Target, the thiol reductase thioredoxin from Flavobacteriales: MSKFGQLIDGTNPLLLVFYNEVDKVSSSMHPILKDVAATMGDSAKVIKINVDKNLKLAEALRVKALPTLMIYKDGEMLWRQSGEQDANTLVGLIKDHVA

Starting design, a minibinder of 94 residues: GLSRRELRRRAREIVDEYEDELLEIVAEVFARREGEDALEELLRDLRRFIRRHVGGPSRRLKREIAEVFLRQFRFAFDRSERRRLRARIDDIVD

Folding the sequences together gives this model.
């Protein structure tokens, strides 16, 4: 099983954010994601994926715009959306999927 | 015949061995196609994959490989797409 497969198979929710370093909108998500991680603590993981270093994965996931955000739990994609999101919205979405 | 546990083990070994090729298949289909056309092309490409790498007549093993693929690659599909692909497994193994 790949490292990505292991990453998304956790029992706690995973917020996954696709970005690249040249797209300033996606890279500006960092402080927002830091706030989400601090708020959720051990209840969720927040991971950023650089599209340019993970091209095949990004294509398989049909990432077409940056940032693209996804919530995974138990290996399943529960939610996705492209574009900026604020920390309160993301925390609420993650909490809706905490079992 | 082989037990379900043994078939699953063998199928998992094949999917794991060819994981990069399978990821490439999914990535290239979604780069070229959208919607139902993508799922149709994926089914055809998966059928070709199974015929290329799985010898012999064992429909049970080929079906288990398709099932293991859908489980291990579920991250690439939404719930509706997974349901549609699972309903079409016979197209992959025929």
């Amino acid at each position: 099983m790949s490292k990505f497969g292991q990453l998304i198979d956790g029992t706690n929710p995973l917020l996954l954010v696709f970005y690249n370093e040249v797209d300033k909108v996606s890279s500006s998500m960092h402080p927002i994601l830091k706030d989400v991680a601090a708020t959720m603590g051990d209840s969720a993981k927040v991971i950023k994926i650089n599209v340019d270093k993970n091209l095949k994965l990004a294509e398989a996931l049909r990432v077409k715009a940056l940032p693209t955000l996804m919530i995974y739990k138990d290996g399943e994609m529960l939610w996705r959306q492209s574009g900026e999101q604020d920390a309160n919205t993301l925390v609420g979405l993650i909490k809706d999927h905490v079992a | 015949g082989l037990s379900r546990r043994e078939l699953r083990r063998r199928a998992r070994e094949i999917v794991d061995e060819y994981e990069d090729e399978l990821l490439e298949i999914v990535a290239e289909v979604f780069a070229r196609r959208e919607g139902e056309d993508a799922l149709e092309e994926l089914l055809r490409d998966l059928r070709r994959f199974i015929r290329r790498h799985v010898g012999g007549p064992s429909r049970r093993l080929k079906r288990e490989i398709a099932e293991v693929f859908l489980r291990q690659f579920r991250f690439a599909f939404d719930r509706s797409e997974r349901r549609r692909l699972r309903a079409r497994i016979d197209d992959i193994v025929d």

The site spans the target's N-terminal region and the helix carrying Lys56 to Leu61. Target residues Phe4, Ile8, Leu57, Ala60 and Leu61 provide nonpolar surface, with charged Asp9, Lys56, Glu59, Arg62 and Glu76 around them. The binder lays helix 1 along the Lys56 helix, reaches the nonpolar patch from helix 3 and forms salt bridges from helix 4. All structures here are computed, and every statement about binding rests on a prediction for the interface, not on a measurement.

## Design 1: F30A

Binder Phe30, in helix 1, rests against target Ala60 and Arg62. With alanine there, the design is predicted to bind worse. Ala30 still touches both and makes a backbone hydrogen bond to Arg62, but that arginine loses its bonds to binder Ala76 and Glu81. The ring probably helps hold Arg62 where these partners can reach it.

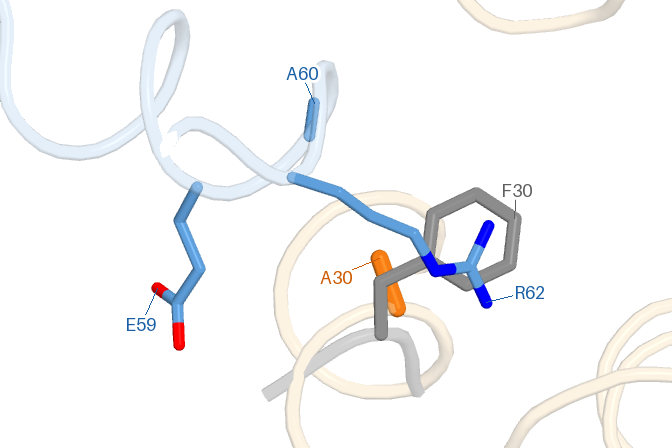
F30A beside target Glu59, Ala60 and Arg62, with the old side chain gray, the new one orange and target residues blue. Each close-up shows one of several predicted models, with close polar atoms joined by dashes; the text counts only contacts that most of the models share.

## Design 2: L23W

Leu23, also in binder helix 1, lies against target Lys56. The tryptophan version is predicted to bind far worse. It has no reliable placement on the target, so its contacts are unknown, but the indole may be too bulky to fit between the helices.

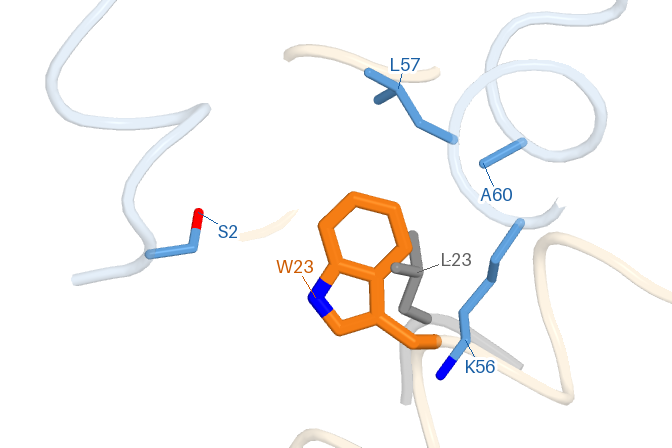
L23W with target Ser2, Lys56, Leu57 and Ala60.

## Design 3: E24P

Binder Glu24 touches target Lys56 and forms a salt bridge with it. Predicted binding is far worse with proline. Pro24 keeps the contact but cannot pair with the charge. Proline also lacks the backbone NH that a helix uses for hydrogen bonding, so strain in helix 1 may add to the cost.

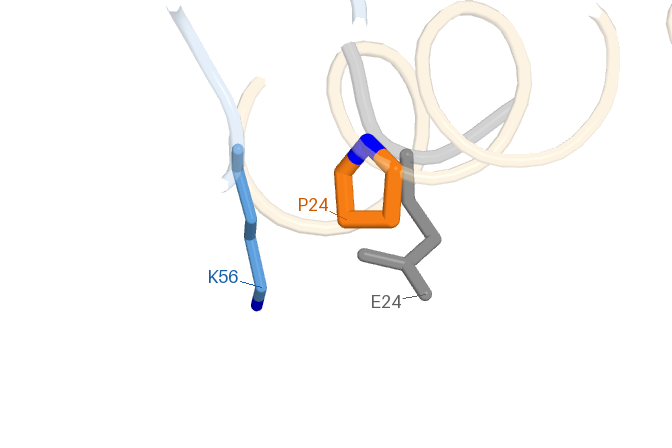
E24P next to target Lys56.

## Design 4: E28D

Glu28, in binder helix 1, has no consistent contact with the target. Shortening it to aspartate gives a design predicted to bind better. Asp28 forms a salt bridge with target Lys56, which seems to outweigh both its nearness to the negative target Glu59 and a lost hydrogen bond from binder Arg74 to the backbone of target Asp74. This becomes the best design so far, and E28D is carried forward.

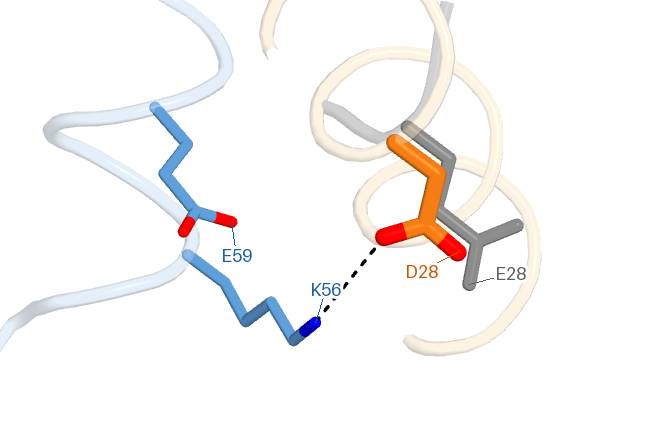
E28D with target Lys56 and Glu59.

## Design 5: L23R

This change puts a positive charge in place of binder Leu23, which contacts target Lys56. The result is predicted to bind far worse than the best design so far. No dependable bound arrangement emerges, though repulsion from Lys56 is plausible. Taken with the tryptophan result, this suggests that the position suits a nonpolar side chain of moderate size.

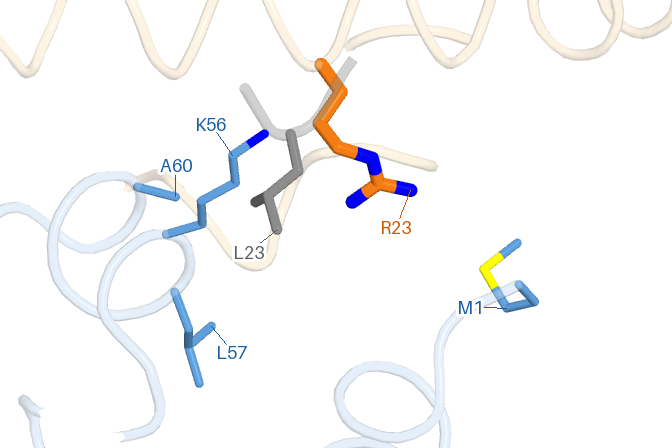
L23R among target Met1, Lys56, Leu57 and Ala60.

## Design 6: E19R

From helix 1, binder Glu19 hydrogen bonds to the backbone of target Ser2. Reversing its charge makes predicted binding far worse. Arg19 finds no lasting partner on the target. A carboxylate can accept a hydrogen bond from a backbone NH while arginine's side chain cannot, so the change probably removes an anchor at the target's N-terminus.

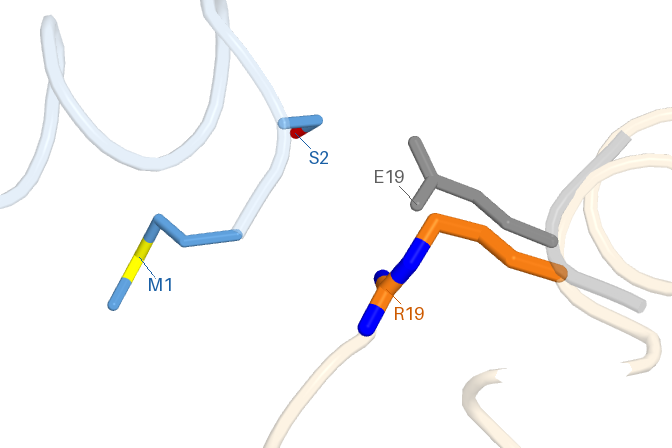
E19R near target Met1 and Ser2.

## Design 7: E34K

Glu34 sits in a binder loop and only grazes target Lys64. With lysine, the design is predicted to bind about as well, and the change is not kept. Lys34 brings a like charge near Lys64, but flexible side chains at the edge of an interface can presumably tolerate this.

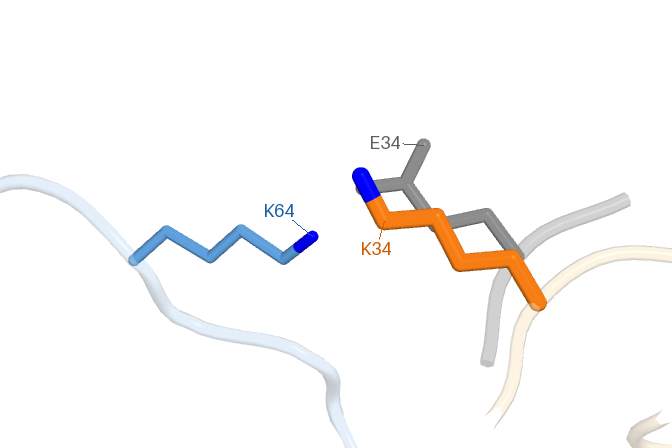
E34K alongside target Lys64.

## Design 8: F73H

Binder Phe73, in helix 3, makes no persistent contact with the target. The histidine design is predicted to bind worse. His73 makes none either, and binder Arg74 regains its hydrogen bond to the backbone of target Asp74, so the contacts do not explain the result. Phenylalanine may support the binder's own packing.

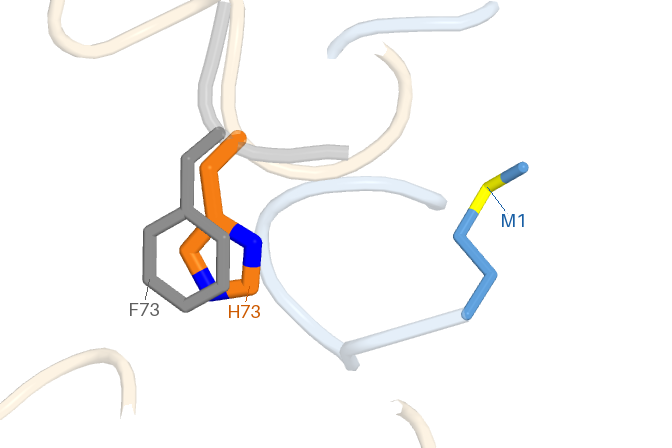
F73H with target Met1.

## Design 9: F30Q

Here glutamine replaces the binder ring that leans on target Ala60 and Arg62. Binding is predicted to be worse. Gln30 keeps both contacts, but binder Arg33 now crowds the like-charged Arg62, and binder Ala76 loses its backbone bond to that residue. Binder Phe75 also loses its contact with target Ile8 and its backbone bond to target Tyr72. As with alanine, removing the ring appears to unsettle the neighbouring interface.

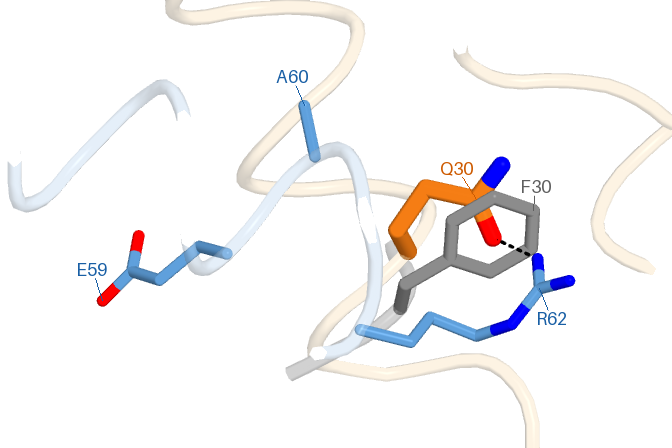
F30Q beside target Glu59, Ala60 and Arg62.

## Design 10: R74A

Arg74, in binder helix 3, forms a salt bridge with target Asp9 and lies against target Gly75, hydrogen bonding to its backbone. Alanine leaves predicted binding essentially unchanged and is not adopted. Ala74 retains none of these contacts. They may be worth little overall, as is common for polar contacts that compete with water.

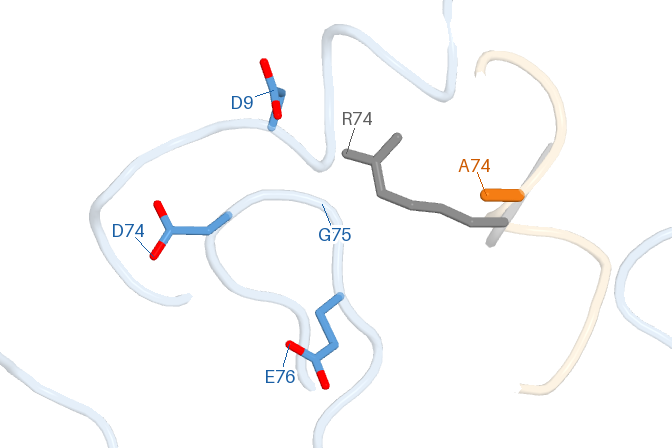
R74A with target Asp9, Asp74, Gly75 and Glu76.

## Design 11: F75N

In the best design so far, Phe75 of binder helix 3 nestles among target Phe4, Ile8, Leu57, Leu61 and Tyr72, with a backbone hydrogen bond to Tyr72. The asparagine design is predicted to bind about the same and is not carried forward.

The binder shifts, however, placing Asn75 against target Met77 and Arg80. Binder Arg12 takes over the salt bridge to target Asp9 from binder Arg74 and bonds to the backbone of target Asp74, while binder Leu23 leaves target Lys56. The new contacts may compensate for the old, so this does not show that the ring is dispensable in the original arrangement.

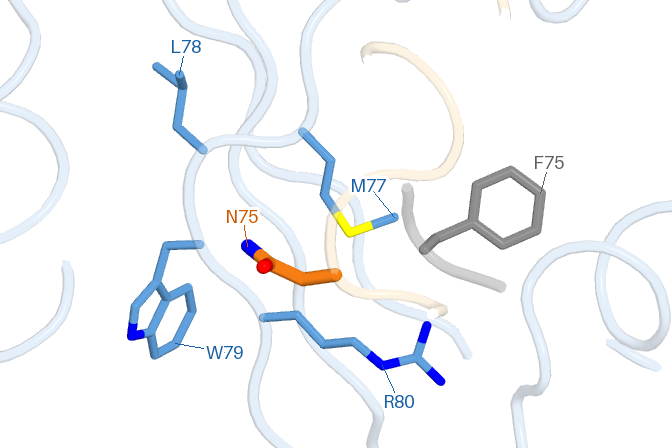
F75N with target Met77, Leu78, Trp79 and Arg80, the old binder superimposed on the new pose.

## Design 12: E81N

Binder Glu81 reaches from helix 4 to form a salt bridge with target Arg62. With neutral asparagine, the design is predicted to bind far worse. Asn81 has no stable hold on the target, and a new contact between binder Leu23 and target Leu57 does not make up the difference. The lost charge pair is the likely cause.

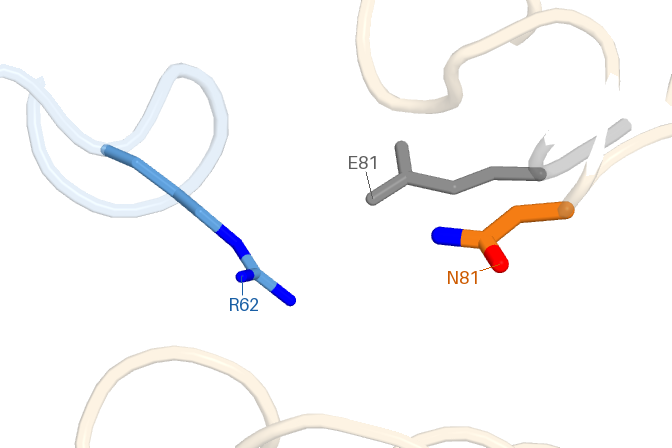
E81N near target Arg62.

## Design 13: E81R

The same binder glutamate, partner of target Arg62, now becomes arginine. Predicted binding is again far worse, and the binder cannot be placed with confidence. Two arginines would be expected to repel, but the asparagine result suggests that losing the negative charge is already costly.

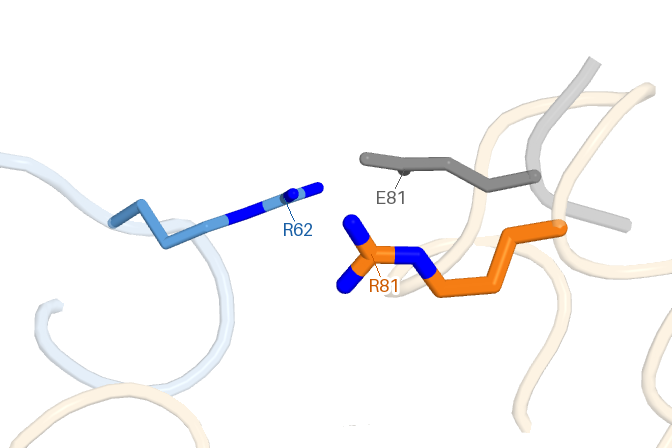
E81R with target Arg62.

## Design 14: A27F

Ala27, in binder helix 1, sits against target Lys56, Glu59 and Ala60. A design with phenylalanine here is predicted to bind far worse. There is no trustworthy model of its contacts, but a ring probably cannot fit where a methyl group lets the two helices meet closely.

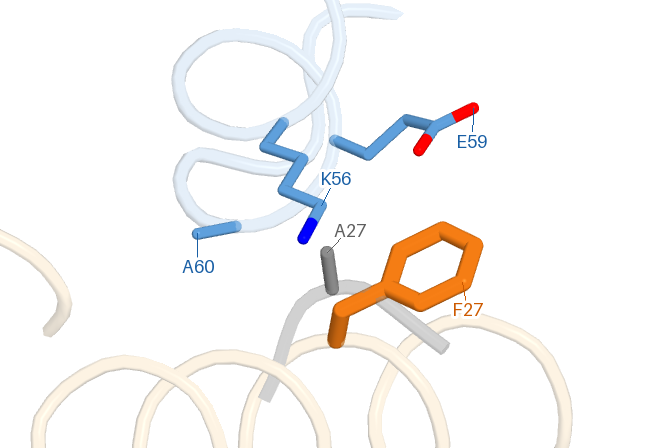
A27F with target Lys56, Glu59 and Ala60.

## Design 15: A27M

Methionine, unbranched and flexible, replaces the binder alanine facing target Lys56, Glu59 and Ala60. This design too is predicted to bind far worse, and its position on the target is uncertain. That a pliable side chain fares like a rigid one points to size as the limit.

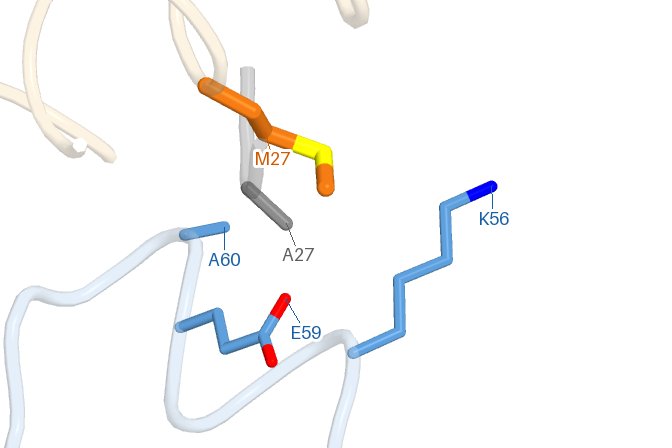
A27M beside target Lys56, Glu59 and Ala60.

## Design 16: F75W

This change enlarges binder Phe75, which contacts target Phe4, Ile8, Leu57, Leu61 and Tyr72. The design is predicted to bind far better, and the change is kept. Trp75 gives up Tyr72 but retains the other partners, extends to target Ala60 and hydrogen bonds to target Ser2. Binder Glu19 also gains a hydrogen bond to the backbone of target Lys3. The indole likely covers the nonpolar patch more fully, while offering an NH donor that the phenyl ring lacks.

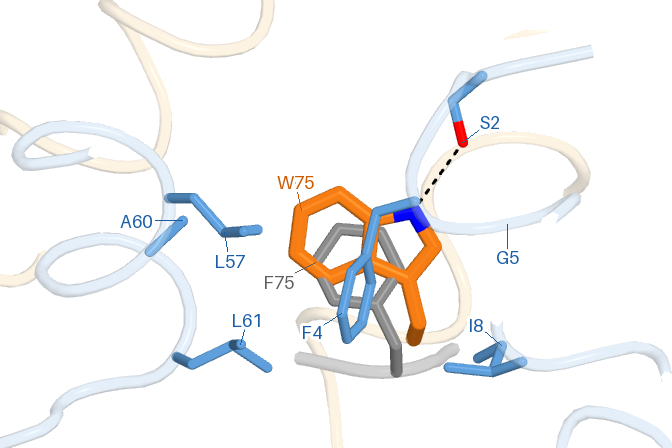
F75W among target Ser2, Phe4, Gly5, Ile8, Leu57, Ala60 and Leu61.

## The final design

The best design overall is E28D+F75W. It is predicted to bind far better than the starting design, and its interface is modelled with confidence.

Final sequence: GLSRRELRRRAREIVDEYEDELLEIVADVFARREGEDALEELLRDLRRFIRRHVGGPSRRLKREIAEVFLRQFRWAFDRSERRRLRARIDDIVD

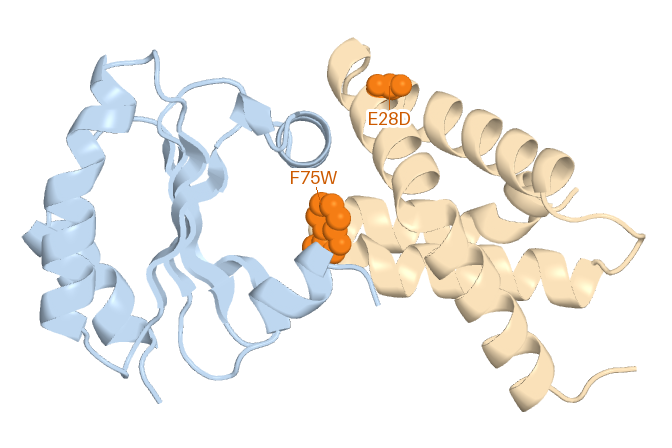
The whole final complex, with the target pale blue, the binder pale orange and the side chains that differ from the start as orange spheres.

## What this target wants from a binder

The predictions favor a large aromatic group on the target's nonpolar patch, with tryptophan the best residue tried at binder position 75. Along helix 1 they favor a close fit to the target helix: a medium nonpolar Leu23, a small Ala27 and an aromatic Phe30 against target Ala60 and Arg62.

Around this core, they favor acidic binder side chains: Glu19 for the target's N-terminal backbone, Asp28 for target Lys56 and Glu81 for target Arg62. Binder Phe73 is preferred to histidine despite having no regular target contact, while positions 34 and 74 tolerate the one substitution tried at each.

On the binder, the predictions argue against bulk at position 27, tryptophan or arginine at 23, proline at 24, loss of the ring at 30, charge reversal at 19, and a neutral or positive side chain at 81.